# A nanobody at the surface of an ArsR regulator

A phenylalanine in a loop near the target's C-terminus offers its aromatic ring to a binder, at a site built from both helices and loops. The target is a bacterial ArsR family transcriptional regulator, and the binder is a nanobody. All structures and outcomes here come from predicting and scoring the interface, and none has been checked by experiment.

Target sequence: MNDQCCQIFHALGDKTRLKILELLKEKEICVTDICTHFDMTQPSISHHLDILKRAGLVSSEKRGREVYYTFKKDILVECCGKQFSVFDLALKPK

Starting nanobody: QVQLQESGGGLVQPGGSLRLSCAASGTDKIVIIMGWYRQAPGKERELVASIIAGLLSKYAESVEGRFTISRDNVKNTLYLQMNSLKPEDTAMYYCRDEMSGSWGQGTQVTVSS

Computed backbone of the complex, before any changes:
């Protein structure tokens, strides 16, 4: 397992981060809107987003005063396809 | 040391539906990669569907459009919704933790008129 895949699986080992990715599954969302789905402070949510970004699972783009996040699904599919033969075909989002 | 227990199998008529469950226990960690497999008598066990993190899923061609894999990350429970069932879907169904290689004991699905 390469360093990128190892970081990915570590990042996926948290229920808050999984819910963040679920929110991003269909559309990009700004950090302010992501925070509305949690009973947590924005710095706490931003910490989770940084972990996801360092793992390559999300990317961010500043648009005015907001930072928008996008789920990088292809990175997860590529990692799993390399590590587990059961995923060597393309995966579909639910 | 994860332990997997399938449930929800049974006898159903062609065209019917069943929902299988797989409860994961013996760990407080998230079981990130899981799959459903099936084995008919005299055949090899085959992958039916797999899911990453409750987010991304893959299906065998023979079940695509009819079966849906899903996961409740809070309950650490894997599901397989089986619709439009056919006699050829008759098999023992197993869930698997793909990272540890652990298997459940299986639940029987029988599709017969």
């Amino acid at each position: 397992m390469n360093d990128q895949c190892c970081q990915i699986f570590h990042a996926l080992g948290d229920k808050t981060r999984l819910k963040i990715l679920e929110l991003l599954k269909e559309k990009e969302i700004c950090v302010t809107d992501i925070c509305t789905h949690f009973d947590m402070t924005q710095p706490s949510i931003s910490h989770h987003l940084d972990i996801l970004k360092r793992a390559g699972l999300v990317s961010s783009e500043k648009r005015g005063r907001e930072v928008y996040y996008t789920f990088k699904k292809d990175i997860l599919v590529e990692c799993c396809g390399k590590q587990f033969s059961v995923f060597d075909l393309a995966l579909k989002p639910k | 040391q994860v332990q997997l227990q399938e449930s929800g199998g049974g006898l159903v008529q062609p065209g019917g539906s069943l929902r299988l469950s797989c409860a994961a226990s013996g760990t407080d960690k998230i079981v990130i990669i899981m799959g459903w497999y099936r084995q008919a008598p005299g055949k090899e066990r085959e992958l039916v569907a797999s899911i990453i993190a409750g987010l991304l899923s893959k299906y065998a061609e023979s079940v695509e459009g009819r079966f849906t894999i899903s996961r409740d990350n809070v309950k650490n429970t894997l599901y397989l919704q089986m619709n439009s069932l056919k006699p050829e879907d008759t098999a023992m169904y197993y869930c698997r933790d793909e990272m540890s290689g652990s298997w459940g004991q299986g639940t029987q699905v029988t599709v017969s008129s």

Numbering is sequential along each chain and follows no antibody scheme. Edits are always in the binder. Each variant is made from, and compared with, the best design so far, called the reference.

## Variant 1

Q: Binder I30 in CDR1 lies against target G13, D14, K15 and L18, while L56 in CDR2 meets target K73 and L76. What does I30R/L56Y do?

A: It is predicted to bind far worse, and the starting design remains the reference. No reliable pose emerges. Either larger side chain may crowd the interface, but their effects cannot be separated.

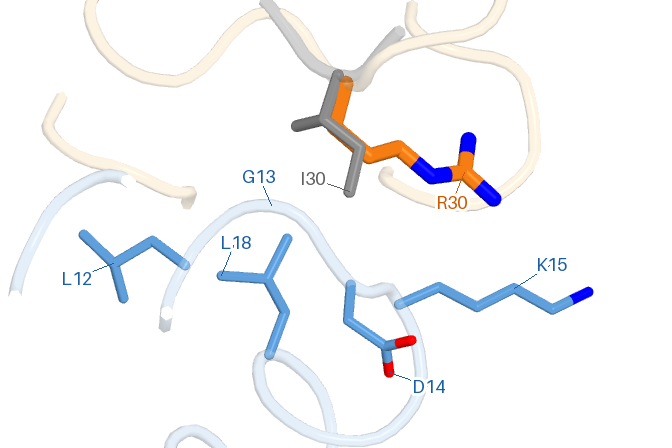
I30R beside target G13, D14, K15 and L18, with the old side chain gray, the new one orange and target residues blue. The close-ups each come from a single predicted structure, whose polar contacts are dashed; the text goes by what most predictions agree on, which may be fewer bonds.

## Variant 2

Q: In CDR2, I52 rests on target L76, C80 and F87, and L56 on target K73 and L76. How does I52V/L56I fare?

A: It scores about level with the reference and is not kept. V52 retains the same partners, I56 adds target V77, and framework L47 reaches target A90. Both edited positions seem to tolerate these modest aliphatic swaps.

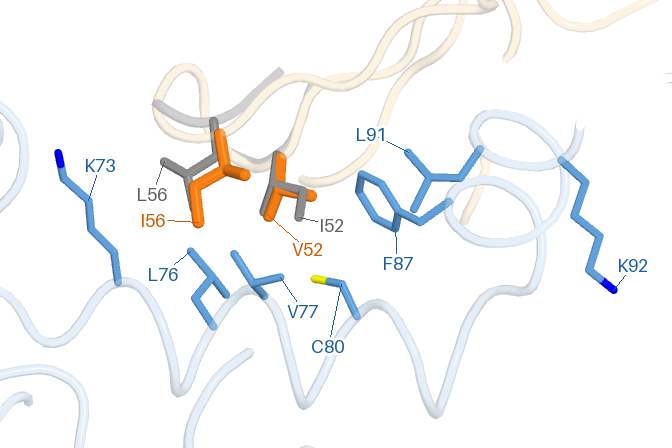
I52V/L56I among target K73, L76, V77, C80 and F87.

## Variant 3

Q: I33 in CDR1 touches target F9 and F84, whereas G54 in CDR2 has no consistent partner. What follows from I33V/G54R?

A: The pair is predicted to bind better and becomes the reference. R54 lies against target E22, forms a salt bridge with it, and makes a backbone hydrogen bond to target K25. V33 keeps only F84, and binder A53 loses target L12. The new charge pair is the likeliest explanation, though neither edit is tested alone.

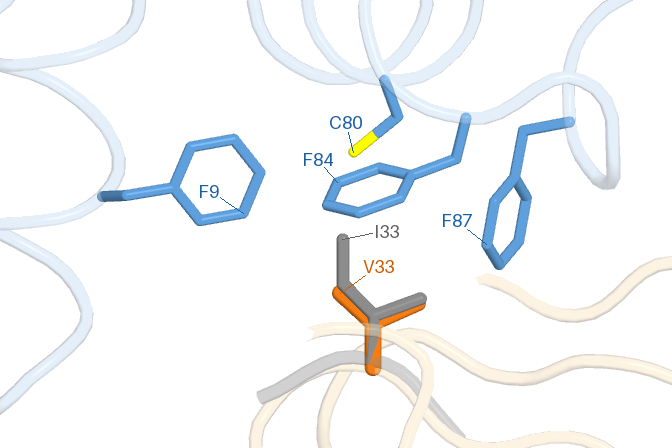
I33V with target F9, C80, F84 and F87.

## Variant 4

Q: Binder K58 in CDR2 now lies along target F87 and L91. What is the effect of K58Y?

A: This is a predicted gain, and it carries forward. Y58 touches just F87. An aromatic ring probably suits that nonpolar neighbour better than a flexible, charged lysine does.

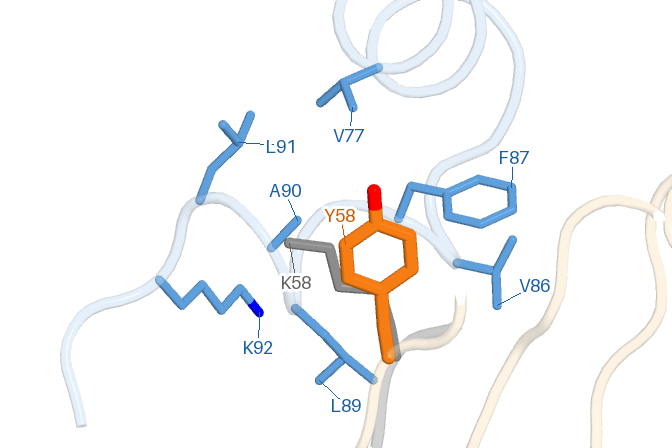
K58Y near target V86, F87, L89 and L91.

## Variant 5

Q: S50 in CDR2 touches target F87, and R54 engages target E22 and K25. How does S50T/R54F compare?

A: It scores far below the reference and is dropped. T50 still meets F87, but F54 shifts to target L18, and the backbone bond to K25 passes to binder L55. Losing the salt bridge plausibly contributes, although threonine may carry its own cost.

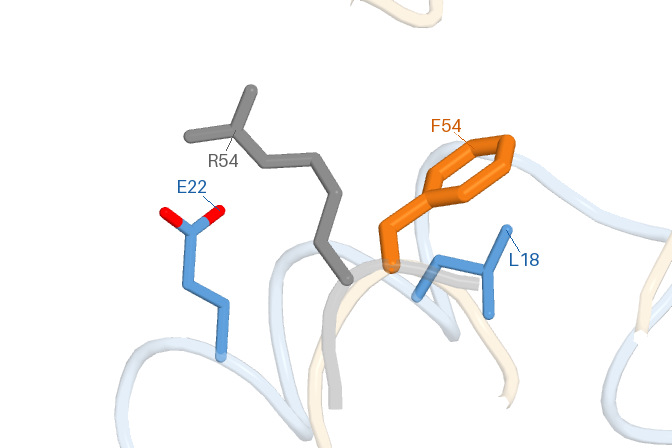
R54F with target L18 and E22.

## Variant 6

Q: Binder I52 contacts target L76 and C80, while L55 in CDR2 sits among target L21, E22, K25 and F71. What happens with I52E/L55P?

A: A large predicted loss leaves the reference unchanged. The binder cannot be placed with confidence. Glutamate would bring charge to a nonpolar patch, and proline could distort the loop, so either might be responsible.

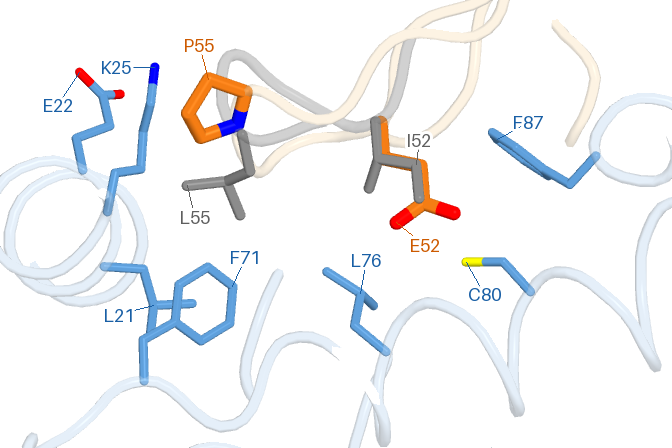
I52E/L55P laid onto the reference pose, near target L21, F71, L76 and C80.

## Variant 7

Q: L55K changes only the leucine between target L21, E22, K25 and F71. How does a lysine do there?

A: It is expected to hurt badly and is discarded. The model finds no dependable pose. Although E22 offers an opposite charge nearby, L21 and F71 apparently need a nonpolar partner.

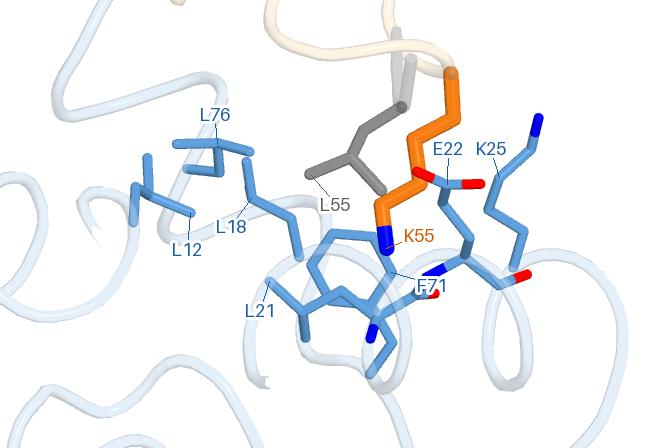
L55K overlaid on the reference pose, with target L21, E22, K25 and F71.

## Variant 8

Q: Binder V33 meets target F84 and F87, and L55 again meets target L21, E22, K25 and F71. What about V33E/L55F?

A: This variant is far inferior by the score, so the reference stands. Its placement is uncertain. A carboxylate beside two phenylalanines is probably costly, and a ring at 55 may be too bulky, but the blame cannot be divided.

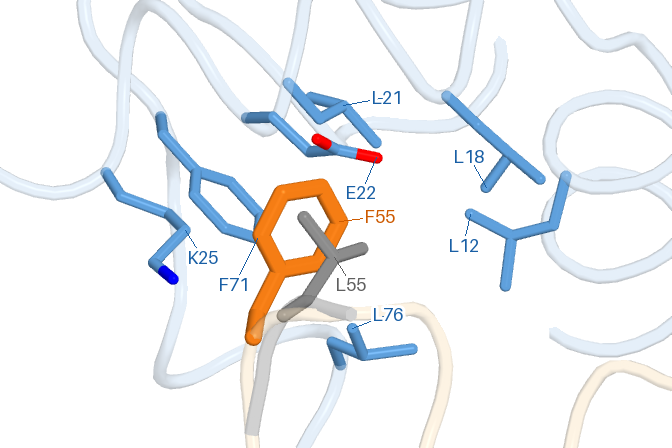
L55F superimposed on the reference pose, among target L21, E22, K25 and F71.

## Variant 9

Q: A53 in CDR2 touches target L18, next to R54 with its bonds to target E22 and K25. Where does A53V/R54A land?

A: It scores below the reference and is set aside. V53 stays on L18, while A54 loses E22 and only grazes K25. New contacts from binder Y59 to target K92 and K94, and from binder E64 to K92, do not appear to make up for the missing salt bridge.

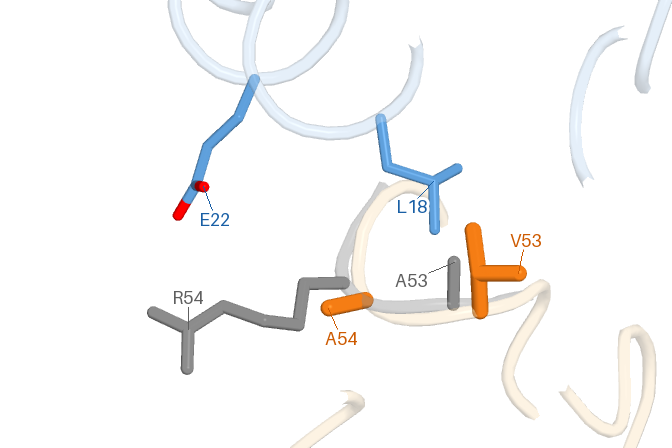
A53V/R54A beside target L18 and E22.

## Variant 10

Q: V31 in CDR1 makes no lasting target contact, and S50 touches target F87. What does V31I/S50P bring?

A: It is superior by the score and becomes the reference. P50 spans target V86, F87 and L91, while I31 still has no regular partner. Proline's nonpolar ring likely fits this hydrophobic loop better than a hydroxyl, though an indirect contribution from I31 remains possible.

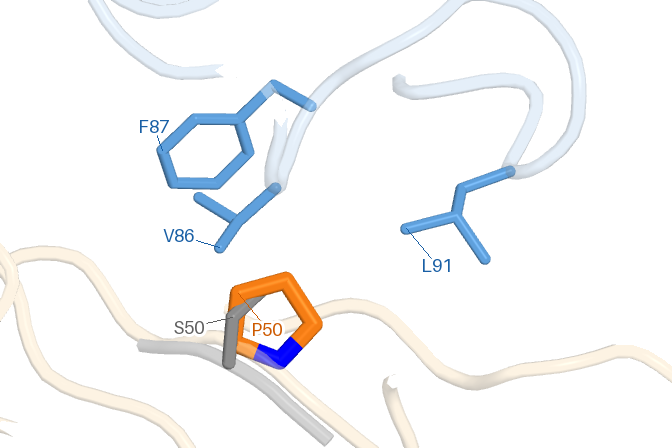
S50P with target V86, F87 and L91.

## Variant 11

Q: I30 covers target G13, D14, K15 and L18, and L55 contacts target L21, E22, K25 and F71. How does swapping isomers, I30L/L55I, turn out?

A: The variant is predicted to bind worse and is not adopted. L30 keeps only L18, and I55 only L21 and F71. Binder P50 also loses target V86, and binder E98 loses target F84. Since size is unchanged, the position of the branch seems to matter.

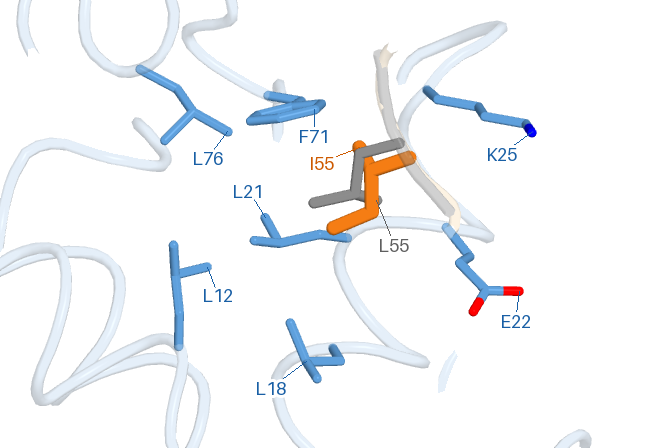
L55I among target L21, E22, K25 and F71.

## Variant 12

Q: I32 in CDR1 lies on target F9 and L12, and M99 in CDR3 on target F9 and F84. What results from I32L/M99I?

A: The result is a predicted loss, and neither edit is kept. L32 holds both partners, but I99 gives up F9, and binder I30 slips from target G13. Isoleucine may lack the reach of methionine, although leucine at 32 could also alter the fit.

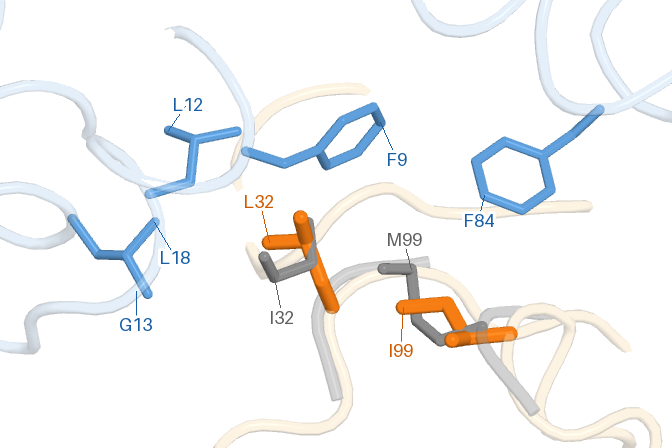
I32L/M99I near target F9, L12, G13 and F84.

## Variant 13

Q: I52 sits against target L76, C80 and F87, while R54 bonds to target E22 and K25. How does I52M/R54H perform?

A: It falls far below the reference in score and goes no further. M52 loses F87. H54 touches target L18 and hydrogen-bonds to E22, without the salt bridge or the K25 bond. Binder V33 and L55 lose target F87 and K25, respectively. A mostly neutral histidine probably replaces arginine poorly, and looser packing around F87 may add to the cost.

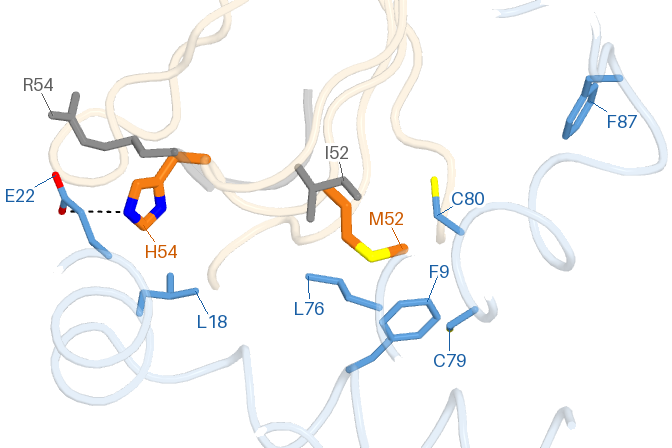
I52M/R54H with target L18, E22, L76, C80 and F87.

## Variant 14

Q: Y58 now contacts target F87 and P93, and E98 in CDR3 contacts target F84 and V86. What does Y58Q/E98F change?

A: Predicted binding is essentially unchanged, and the reference stays. Q58 touches target L91 and hydrogen-bonds to its backbone, while F98 keeps the glutamate's partners. Binder V33 loses target F87, and R54 packs less against target E22. The edits may each be neutral, or they may offset one another.

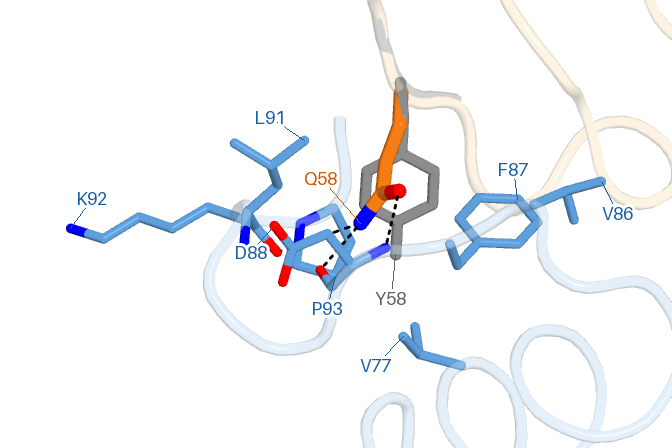
Y58Q beside target F87, L91 and P93.

## Variant 15

Q: Binder L55 touches target L21, E22, K25 and F71. What does L55I do by itself?

A: It is expected to hurt, so leucine is retained. I55 again holds L21 and F71 but loses E22 and K25, and binder I30 loses target G13. Branching next to the backbone seems to fill this pocket less well, which could account for some or all of the loss in variant 11.

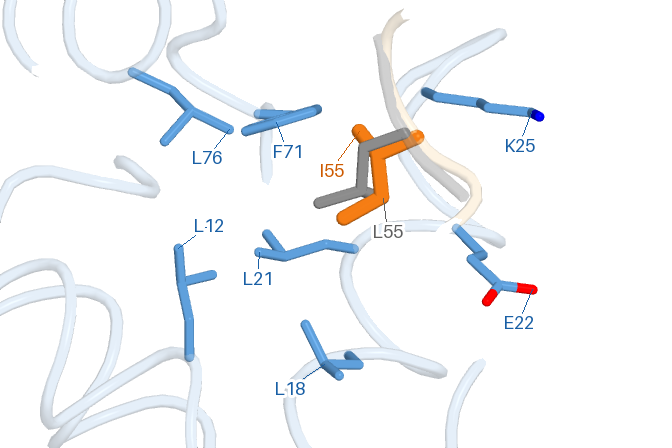
L55I with target L18, L21, E22, K25 and F71.

## Variant 16

Q: Binder I52 lies against target L76, C80 and F87. How does I52S score?

A: It is far inferior to the reference and is dropped. No trustworthy pose is found. Given that valine is tolerated in variant 2, serine is probably too small and polar to cover this patch.

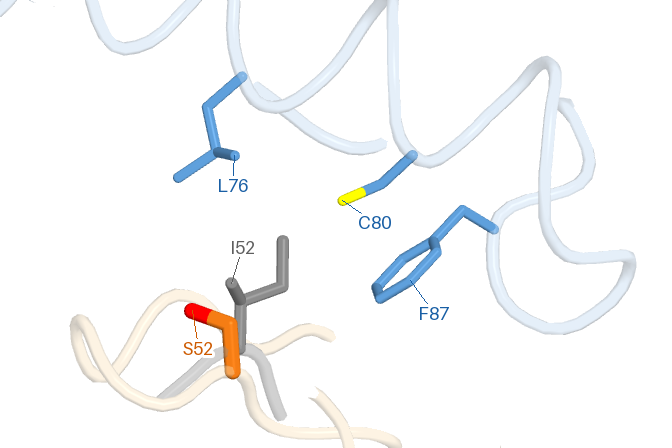
I52S placed on the reference pose, beside target L76, C80 and F87.

## Variant 17

Q: L55 meets target L21, E22, K25 and F71, and Y58 meets target F87 and P93. What comes of L55I/Y58N?

A: The pair is predicted to bind worse and is not carried forward. I55 keeps L21 and F71 and gains a backbone-to-backbone hydrogen bond with target K94. N58 moves to target L89 and L91 and bonds to the backbone of target A90. Binder P50 loses target V86, and I52 loses target F87. Because L55I alone already scores lower, the effect of asparagine is unclear.

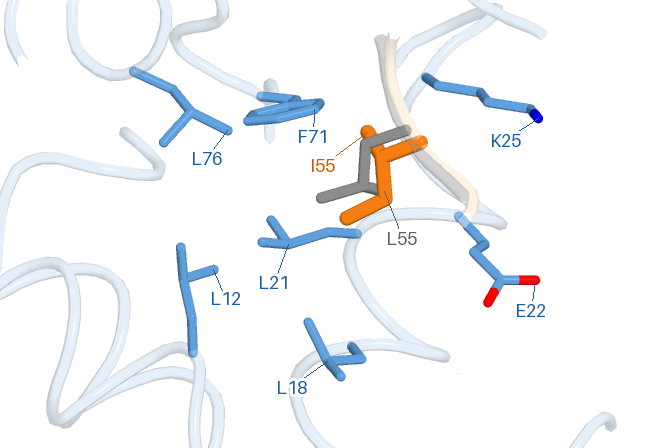
L55I near target L21, E22, K25, F71 and L76.

## The resulting design and the target's preferences

The best design is variant 10, which carries V31I/I33V/S50P/G54R/K58Y relative to the start. It is predicted to bind far better than the starting nanobody, and its interface is modelled with confidence.

Final sequence: QVQLQESGGGLVQPGGSLRLSCAASGTDKIIIVMGWYRQAPGKERELVAPIIARLLSYYAESVEGRFTISRDNVKNTLYLQMNSLKPEDTAMYYCRDEMSGSWGQGTQVTVSS

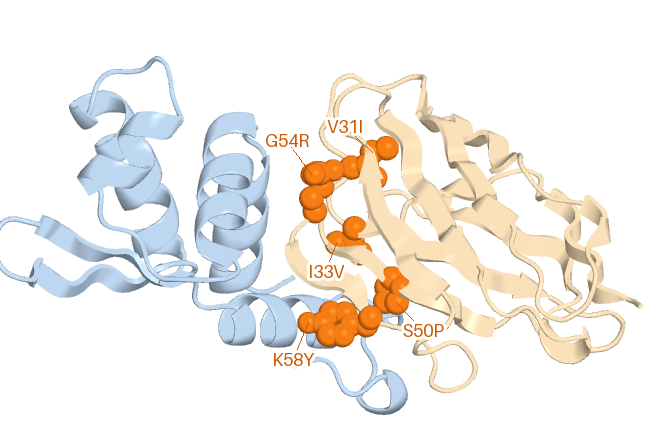
The whole final complex, with the target pale blue, the binder pale orange and side chains that differ from the start as orange spheres.

The predictions favor a mostly hydrophobic interface centred on CDR2. Single edits give the clearest evidence: leucine at binder 55 for the pocket at target L21 and F71, isoleucine over serine at 52 for target L76, C80 and F87, and tyrosine over lysine at 58 beside target F87. Paired edits suggest arginine at 54 to pair with target E22, and proline at 50 against target V86, F87 and L91. They also suggest that valine can serve at 52.

Around this core, the favored design keeps binder I30 against target G13 to K15 and L18, with nonpolar I32, V33 and M99 covering the area around target F9 and F84. Binder positions 56, 58 and 98 show some latitude, though only in paired edits.

The predictions disfavor lysine or isoleucine at 55 and serine at 52. Less directly, they argue against replacing R54 or putting charge at 30, 33 or 52. Even a swap between isomers can lower predicted binding, so the shape of a side chain needs as much attention here as its polarity.